Interviewer: What is the target, and where does the binder sit?

Designer: The target is a HAD family hydrolase from Planctomycetota. The site runs from an arginine-rich helical patch, past a leucine in a loop, to an acidic helix. All structures and binding effects discussed here are predicted by computation rather than measured.

Interviewer: The target's sequence is: MRLILEMDGPVVDVEPAVWAAYTAAASEAGVPRLDRAEFWRRFRIGDPAGRWVPGAAASKVPEFVRRFEARCELDECLELCAAQAETTTALIGLKRRAELVLVTVGLNKAARQRVLDREKLSEFFTRMLGLPGQPHLRAAPLRELHLMEGKTLICAASPALVQAAAGAGIPAVGIGQGIATTKRLTQAGASATFLTLAALDEDFDQGCPVLSAAHLVPGRPRVASPFGSLRARSEEADE

The starting design, a 70-residue minibinder, is: MRKKIIRFILKIIVIILDALDEFMEYLDEMIDNTKDEKEKKKYKKILKKAEKLHAFFKALYRFFQKLVRS

Predicted starting complex, target first:
């Protein structure tokens, strides 16, 4: 079995990087800003950028967005990331069950690799895959991994990766520790969700009750359905 | 057994976190749409309390998650 894990959120906490990018971009664009907790909450639910800078002149919002997106990929922002508190323990457990492949939809692969090395996480992964910036190009690299022998599951923390997985024909679960809520990942098409990687590893320890119910692992007779993500979200809440 | 009880507790915490997330989304909407600064301050005060409660249950989730895996 192969698990493709999204780096940004579940493996490393990106909130400090996103916050630094937000405050700098808002200052440069001359727009008002929310406090840190309010911003992070609105960002995670996928609000339009105008709701991150309420009271800004509408003409300034595109400039803010351009600066924010650019700054999220700067070395100085990405270097603020650190491993989640239980990342190493979760990866030890998951590695016993699967080959681990790391993926990012972020453009600065080099800075992300340096963060992995600093956090001593590189050893858990057989490779790191940086997906193209254009959404329609993301499915092909994932599809190449899926053609390798064994079952592949994507553990997505962003709607972008959920969408790329669908384009590649690869089943995806959502991990709600990161840039998107579990609700947002379910809405994007995730077949099940977990709050953390530790919760995913716990499902494996229990014999995959959530993953099997969503038809994502061996020992099930049925193919996952579009309604599986709503049911799997309910089953995760029941766990 | 003990692990069964802990898993039930984790399930309850998830329900509480989801309810708090929805409540805080409602408060964000009210803050943005309210013109009266006194009412806006009232919503922001409630939001801060909800944020603290959410942080508490998140920490509690991590504690029990660690306990169930030990």
């Amino acid at each position: 079995m192969r698990l493709i894990l999204e780096m940004d959120g579940p493996v490393v906490d990106v909130e400090p990087a996103v916050w630094a990018a937000y405050t700098a971009a808002a200052s440069e664009a001359g727009v008002p800003r929310l406090d840190r907790a309010e911003f992070w909450r609105r960002f995670r639910i996928g609000d339009p950028a105008g709701r991150w800078v309420p009271g800004a002149a509408a003409s300034k919002v595109p400039e803010f967005v351009r600066r924010f997106e650019a700054r999220c990929e700067l070395d100085e922002c990405l270097e603020l990331c650190a491993a989640q508190a239980e990342t190493t323990t979760a990866l030890i457990g998951l590695k016993r069950r699967a080959e681990l492949v790391l993926v990012t939809v972020g453009l600065n692969k080099a800075a992300r690799q340096r963060v992995l090395d600093r956090e001593k996480l590189s050893e858990f992964f057989t490779r790191m895959l940086g997906l193209p910036g254009q959404p329609h190009l993301r499915a092909a690299p994932l599809r190449e991994l899926h053609l390798m022998e064994g079952k592949t599951l994507i553990c997505a923390a962003s709607p972008a990766l959920v969408q790329a997985a669908a384009g590649a024909g690869i089943p995806a679960v959502g991990i709600g520790q990161g840039i998107a809520t579990t609700k947002r990942l379910t809405q994007a098409g995730a077949s099940a969700t977990f709050l953390t990687l530790a919760a995913l590893d716990e499902d494996f320890d229990q014999g995959c009750p959530v993953l099997s119910a969503a038809h994502l692992v061996p020992g099930r007779p049925r193919v996952a359905s579009p309604f599986g993500s709503l049911r799997a979200r309910s089953e995760e809440a029941d766990e | 057994m003990r692990k069964k009880i802990i898993r039930f507790i984790l399930k309850i915490i998830v329900i509480i976190l989801d309810a708090l997330d929805e409540f805080m989304e409602y408060l964000d909407e009210m803050i943005d749409n309210t013109k009266d600064e006194k009412e806006k301050k009232k919503y922001k005060k409630i939001l801060k309390k909800a944020e603290k409660l959410h942080a508490f249950f998140k920490a509690l989730y991590r504690f029990f998650q660690k306990l169930v895996r030990s």

How do they meet?

Designer: Binder helix 1 offers D28 to target R41 and R42, and D32 to R42 and R51. On binder helix 2, E51 also pairs with target R41, while Y61 rests on target L195. At the acidic end, binder R7 pairs with target E202, and binder R69 with D201 and D205.

Interviewer: With that as the current lead, what does K11L/D28Q do?

Designer: It scores below the start. Binder Q28 hydrogen-bonds to target R41 but, being neutral, gives up the salt bridges to R41 and R42. Position 11 loses a marginal contact with target E239, and the binder docks differently. Either mutation could be responsible.

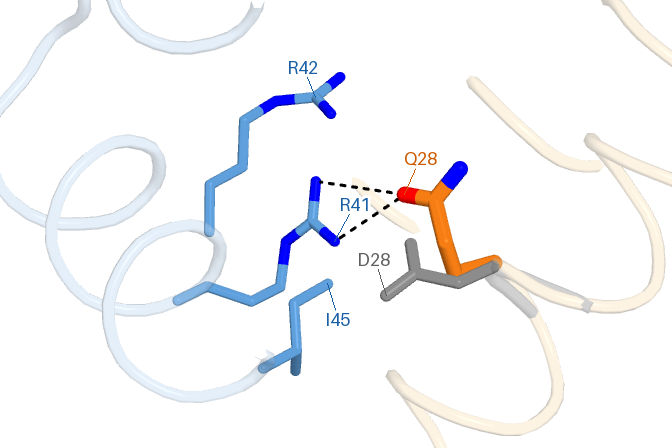
D28Q near target R41, R42 and I45, with the old binder overlaid on the new pose, the old side chain gray, the new one orange and target residues blue. Throughout, dashed lines are the polar contacts of just the one model drawn; the description keeps to bonds found in a majority of the models.

Interviewer: What about Y61M, on helix 2?

Designer: That variant is predicted to bind more weakly. Tyrosine lies against target L195, whereas methionine finds no lasting partner and the pose changes. The broad, rigid ring may seat the helix better than a flexible chain does.

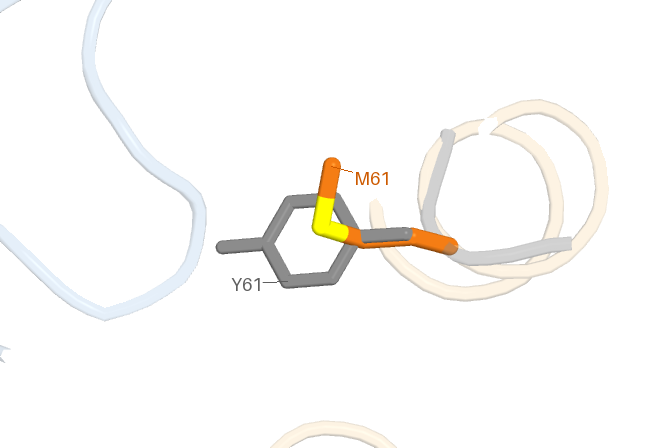
Y61M, with the old binder overlaid on the new pose and no target residue close enough to draw.

Interviewer: And D28E/Y61M?

Designer: It scores far below the current lead. The mutations alter the residues facing both the target's arginines and its L195, and no reliable placement emerges, so I cannot describe new contacts.

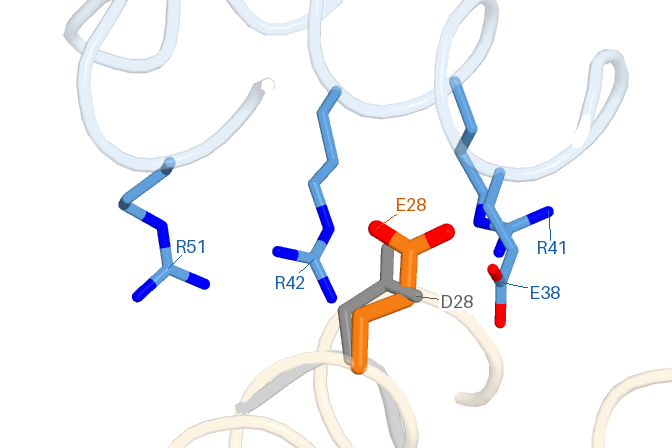
D28E, overlaid on the earlier pose, with target E38, R41, R42 and R51.

Interviewer: How does I31F/Y61M fare?

Designer: It is inferior by the score. Binder position 31 has no consistent contact as either residue. In a changed pose, M61 only grazes target Q177 instead of covering L195, echoing the loss with Y61M alone.

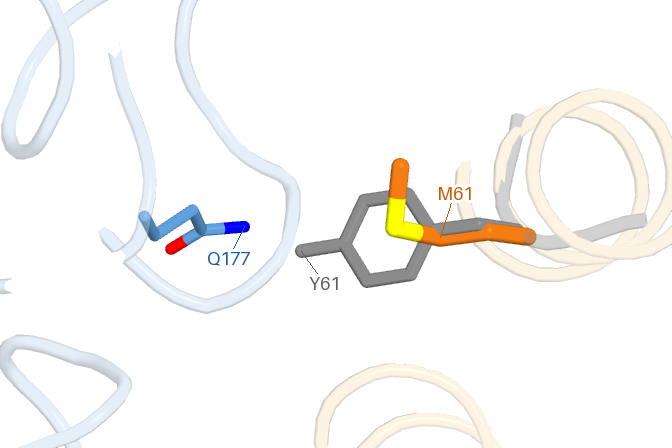
Y61M and target Q177, with the old binder overlaid on the new pose.

Interviewer: What happens with Y61N/V68K?

Designer: This is expected to be a much weaker binder. Y61 and V68 ordinarily lean on target L195 and E202, respectively. Lysine beside a glutamate sounds attractive, but the variant's placement is too uncertain to show any such pairing.

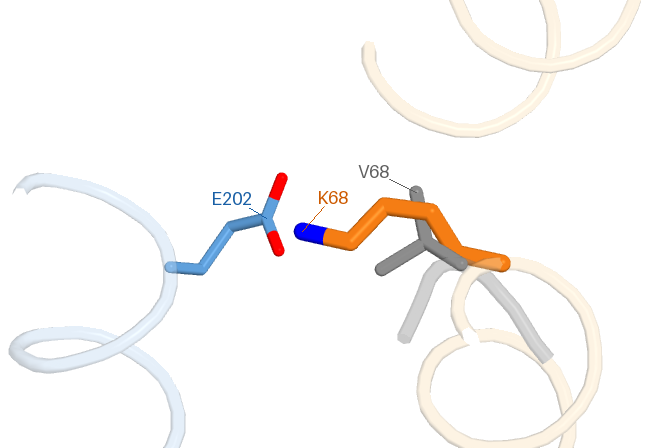
V68K, overlaid on the earlier pose, with target E202.

Interviewer: And D28E/D32N, on helix 1?

Designer: It scores about level, so the start stays. In a different pose, the longer E28 pairs with target R41 and R51, while neutral N32 loses the bridges to R42 and R51. The new pairing may offset the losses.

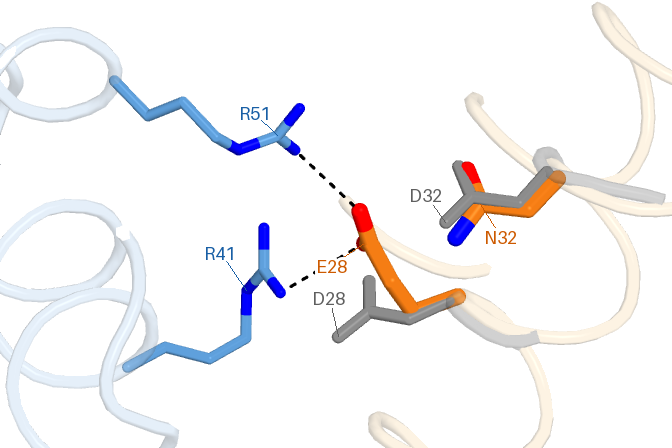
D28E/D32N and target R41 and R51, with the old binder overlaid on the new pose.

Interviewer: What does R7A do?

Designer: It is computed to be highly unfavorable. Binder R7 forms a salt bridge with target E202 and lies along Q206. Alanine has neither the charge nor the reach, and no dependable pose remains, suggesting that the arginine anchors this end.

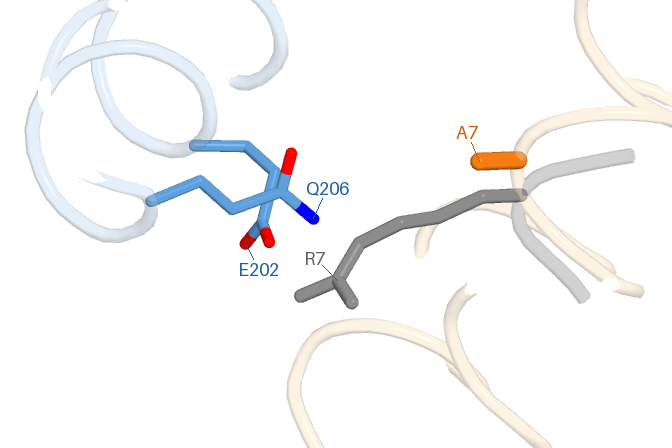
R7A with target E202 and Q206.

Interviewer: What does R62I do?

Designer: It scores above the start and becomes the current lead. On helix 2, R62 only brushes target E86, while I62 lightly touches A85, E86, Q177 and T196. Binder K66 also settles against E86, though D28 loses its packing with target R42. A compact, branched side chain may fit this surface better.

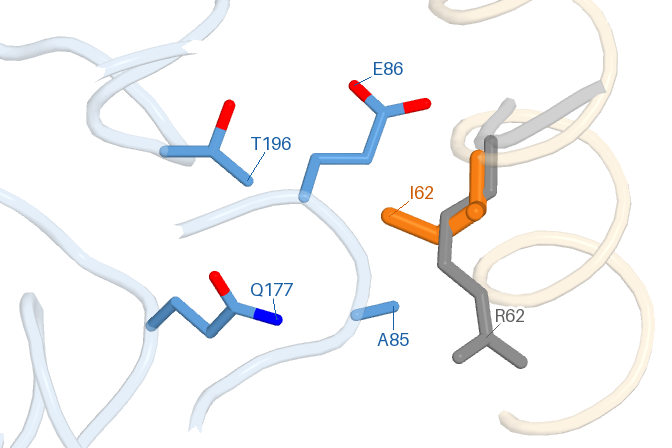
R62I with target A85, E86, Q177 and T196.

Interviewer: With I62 in place, what about Y61S?

Designer: Predicted binding is far weaker. Little serine loses the contact with target L195, and the binder shifts. New salt bridges link binder K11 to target E202 and binder D21 to target R44, but packing against target Q206, A198 and E86 disappears. The added charge pairs apparently cannot replace the ring.

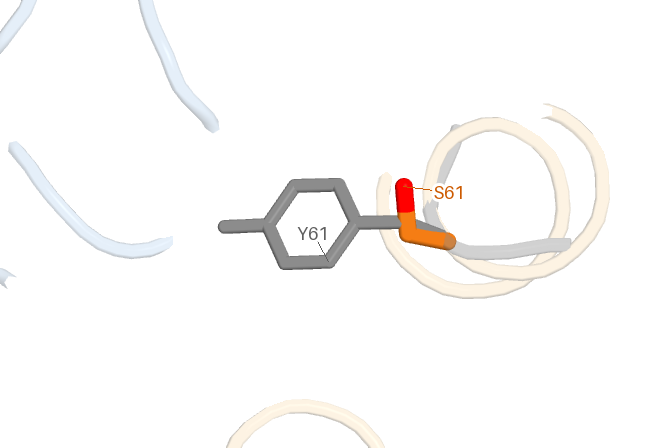
Y61S, with the old binder overlaid on the new pose and no target residue close enough to draw.

Interviewer: And D28L/D32F?

Designer: That variant is predicted to bind more tightly, and both mutations carry forward. The aspartates form salt bridges, but D28 also sits near the target's acidic E38 and D47. L28 instead nestles against E38, R41 and R42, with a backbone hydrogen bond to R42, and F32 lies against R51. Binder D21 gains a bridge to R41. Arginine offers a hydrocarbon stem and a flat face as well as charge, so nonpolar packing with less repulsion is a plausible explanation.

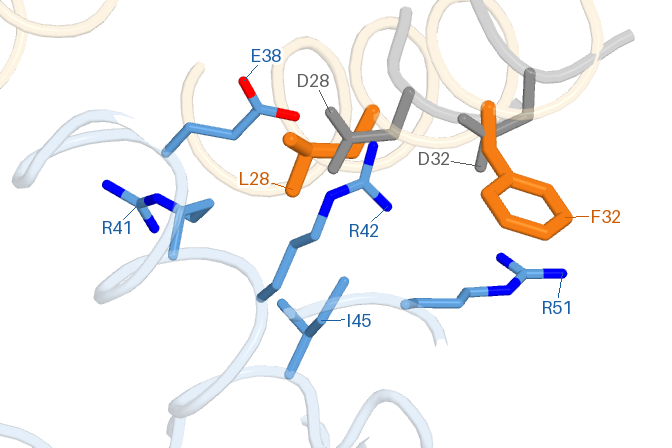
D28L/D32F with target E38, R41, R42, I45 and R51.

Interviewer: How does L47Y/Y61L compare?

Designer: It falls far below the current lead by the score. Binder L47 and Y61 contact target E38 and L195, respectively, but the variant cannot be placed with confidence. Crowding at 47 and losing the ring at 61 are both possible causes.

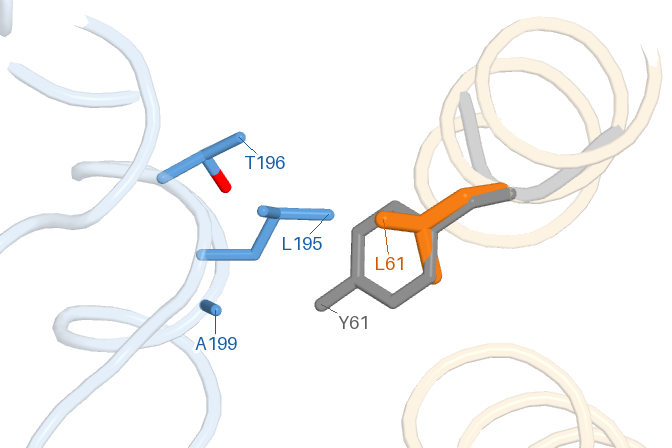
Y61L, overlaid on the earlier pose, with target L195, T196 and A199.

Interviewer: What about E22D?

Designer: It is computed to be neutral and is not kept. The shorter acid on helix 1 retains the salt bridge to target K183 while losing the packing against it, so that packing seems to matter little.

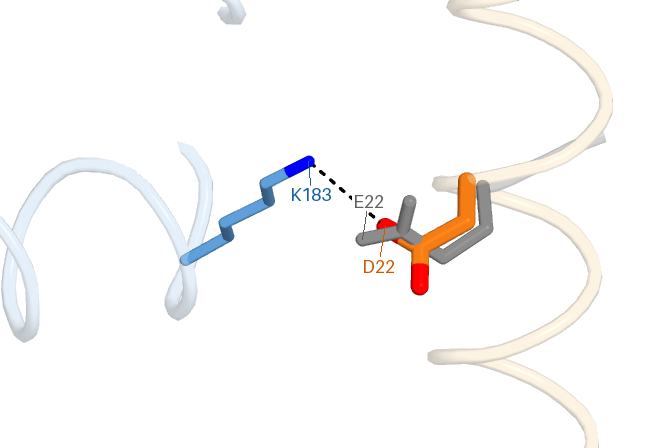
E22D with target K183.

Interviewer: And F32W?

Designer: The score is essentially unchanged, and F32 stays. Tryptophan covers target R51, as phenylalanine does, and also reaches P54. That extra contact brings no evident benefit.

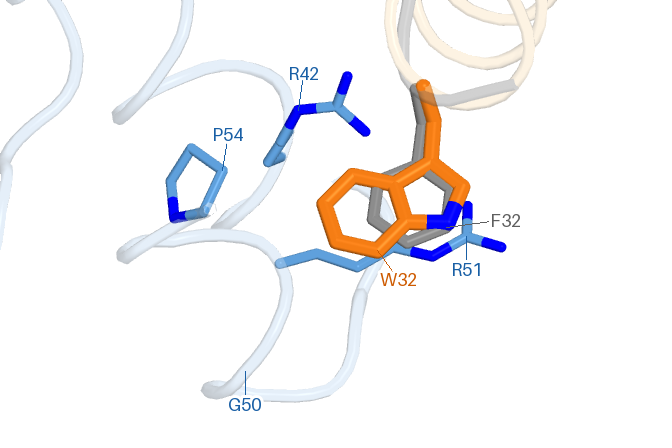
F32W with target R42, G50, R51 and P54.

Interviewer: What happens with L28D/K48M?

Designer: The pair is computed to be unfavorable. Binder D28 regains its bridge to target R41, but loses leucine's packing and again sits near negative E38. M48 drops a faint contact with target D35. The binder shifts, losing other contacts with R41 and K183 while gaining some around R42 and I45. This fits a preference for leucine at 28, though K48M may contribute.

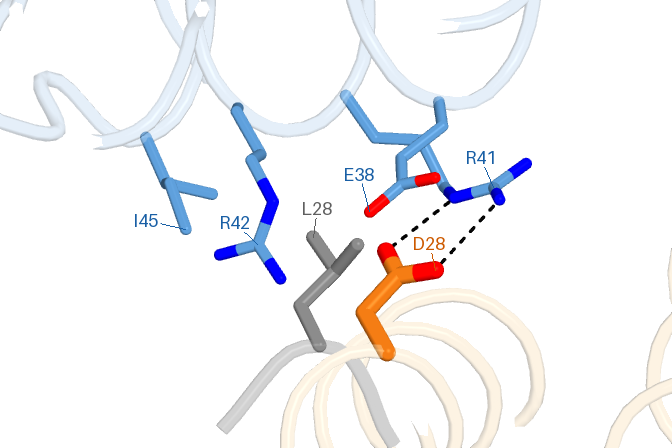
L28D with target E38, R41, R42 and I45.

Interviewer: And E51D/Q65M, on helix 2?

Designer: It is superior by the score and becomes the current lead. Binder D51 keeps the bridge to target R41 and adds contact with A37. Q65 hydrogen-bonds to target T196 and touches A198; M65 gives up that bond but spreads across E86, A198, A199 and E202. On helix 1, D21 gains a bridge to target R44, and E25 and L28 reach target I45, although L28 leaves E38. Broader packing may explain the gain, but neither mutation can be credited alone.

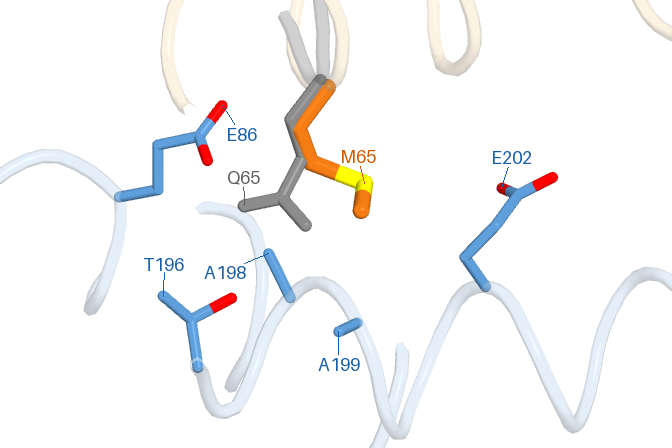
Q65M with target E86, T196, A198, A199 and E202.

Interviewer: What does D18E/E22D do?

Designer: Predicted binding is about the same, so neither is kept. Binder E18 turns a glancing contact with target T182 into a hydrogen bond, while D22 loses the bridge to target K183 and hardly reaches it. The effects may cancel.

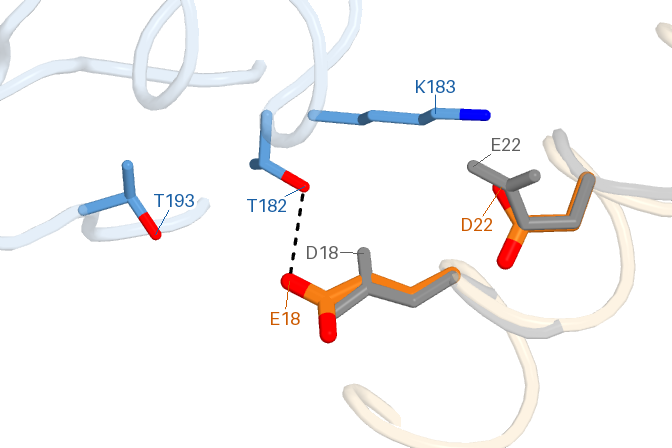
D18E/E22D with target T182, K183 and T193.

Interviewer: How about E22Y/Y61M?

Designer: It is expected to be a far weaker binder. Y22 cannot keep the salt bridge to target K183, and helix 1 also loses contacts with target R44 and I45. Here M61 does rest on L195, so merely preserving that contact is not enough. How the loss divides between the mutations is unclear.

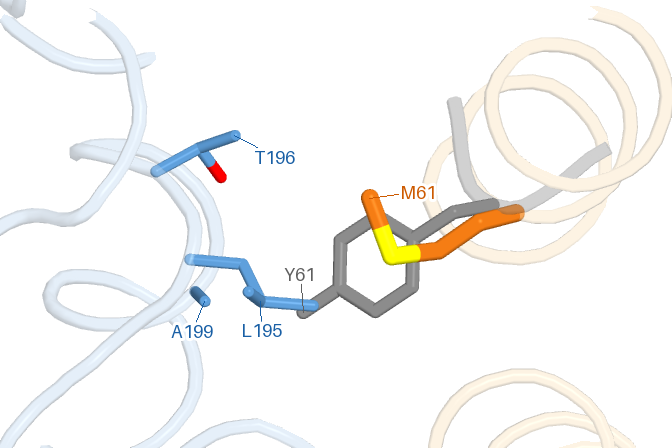
Y61M with target L195, T196 and A199.

Interviewer: And K11L/L28I?

Designer: It scores below the current lead. Neither residue at binder position 11 makes a persistent contact. I28 still meets target R41, R42 and I45, but the backbone hydrogen bond to R42 is gone. Branching near the backbone may disturb the fit, though an effect of K11L cannot be excluded.

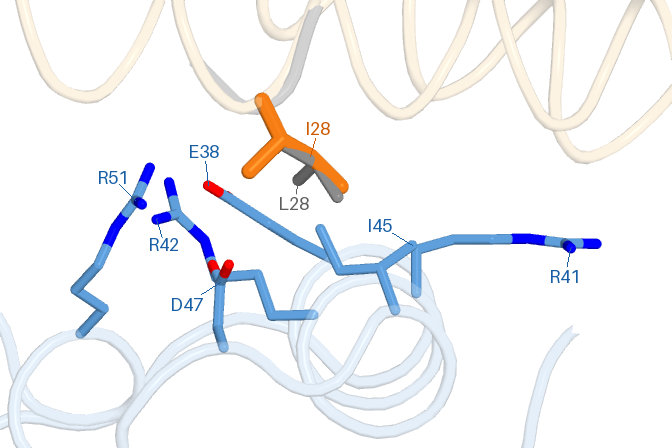
L28I with target E38, R41, R42, I45, D47 and R51.

Interviewer: Which design is best overall?

Designer: The one carrying D28L/D32F/E51D/R62I/Q65M. It scores far above the start, and its interface is predicted with confidence. Its sequence is: MRKKIIRFILKIIVIILDALDEFMEYLLEMIFNTKDEKEKKKYKKILKKADKLHAFFKALYIFFMKLVRS

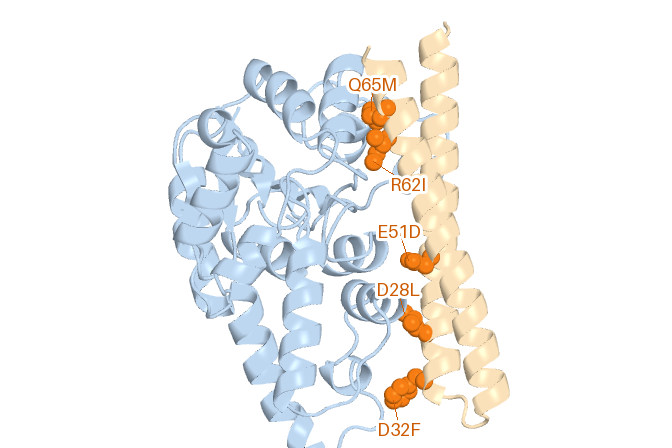
The final complex, with the target pale blue, the binder pale orange and side chains that differ from the start as orange spheres.

Interviewer: What does this target want from a binder?

Designer: The predictions favor arginine at binder position 7 for target E202 and tyrosine at 61 for target L195; single mutations support both, as well as isoleucine at 62 beside target A85 and E86. From paired mutations, they favor leucine at 28 and an aromatic ring at 32 against the target's arginines, and methionine at 65 over A198 and A199 together with aspartate at 51 for R41. Around that packing, binder acids at 21, 22 and 25 pair with the target's basic residues, and R69 meets its acidic helix.

The predictions argue against trimming R7 or replacing Y61, since every variant lacking that tyrosine scores lower. More tentatively, they disfavor exchanging L28 for aspartate or isoleucine, or removing the charge at 22.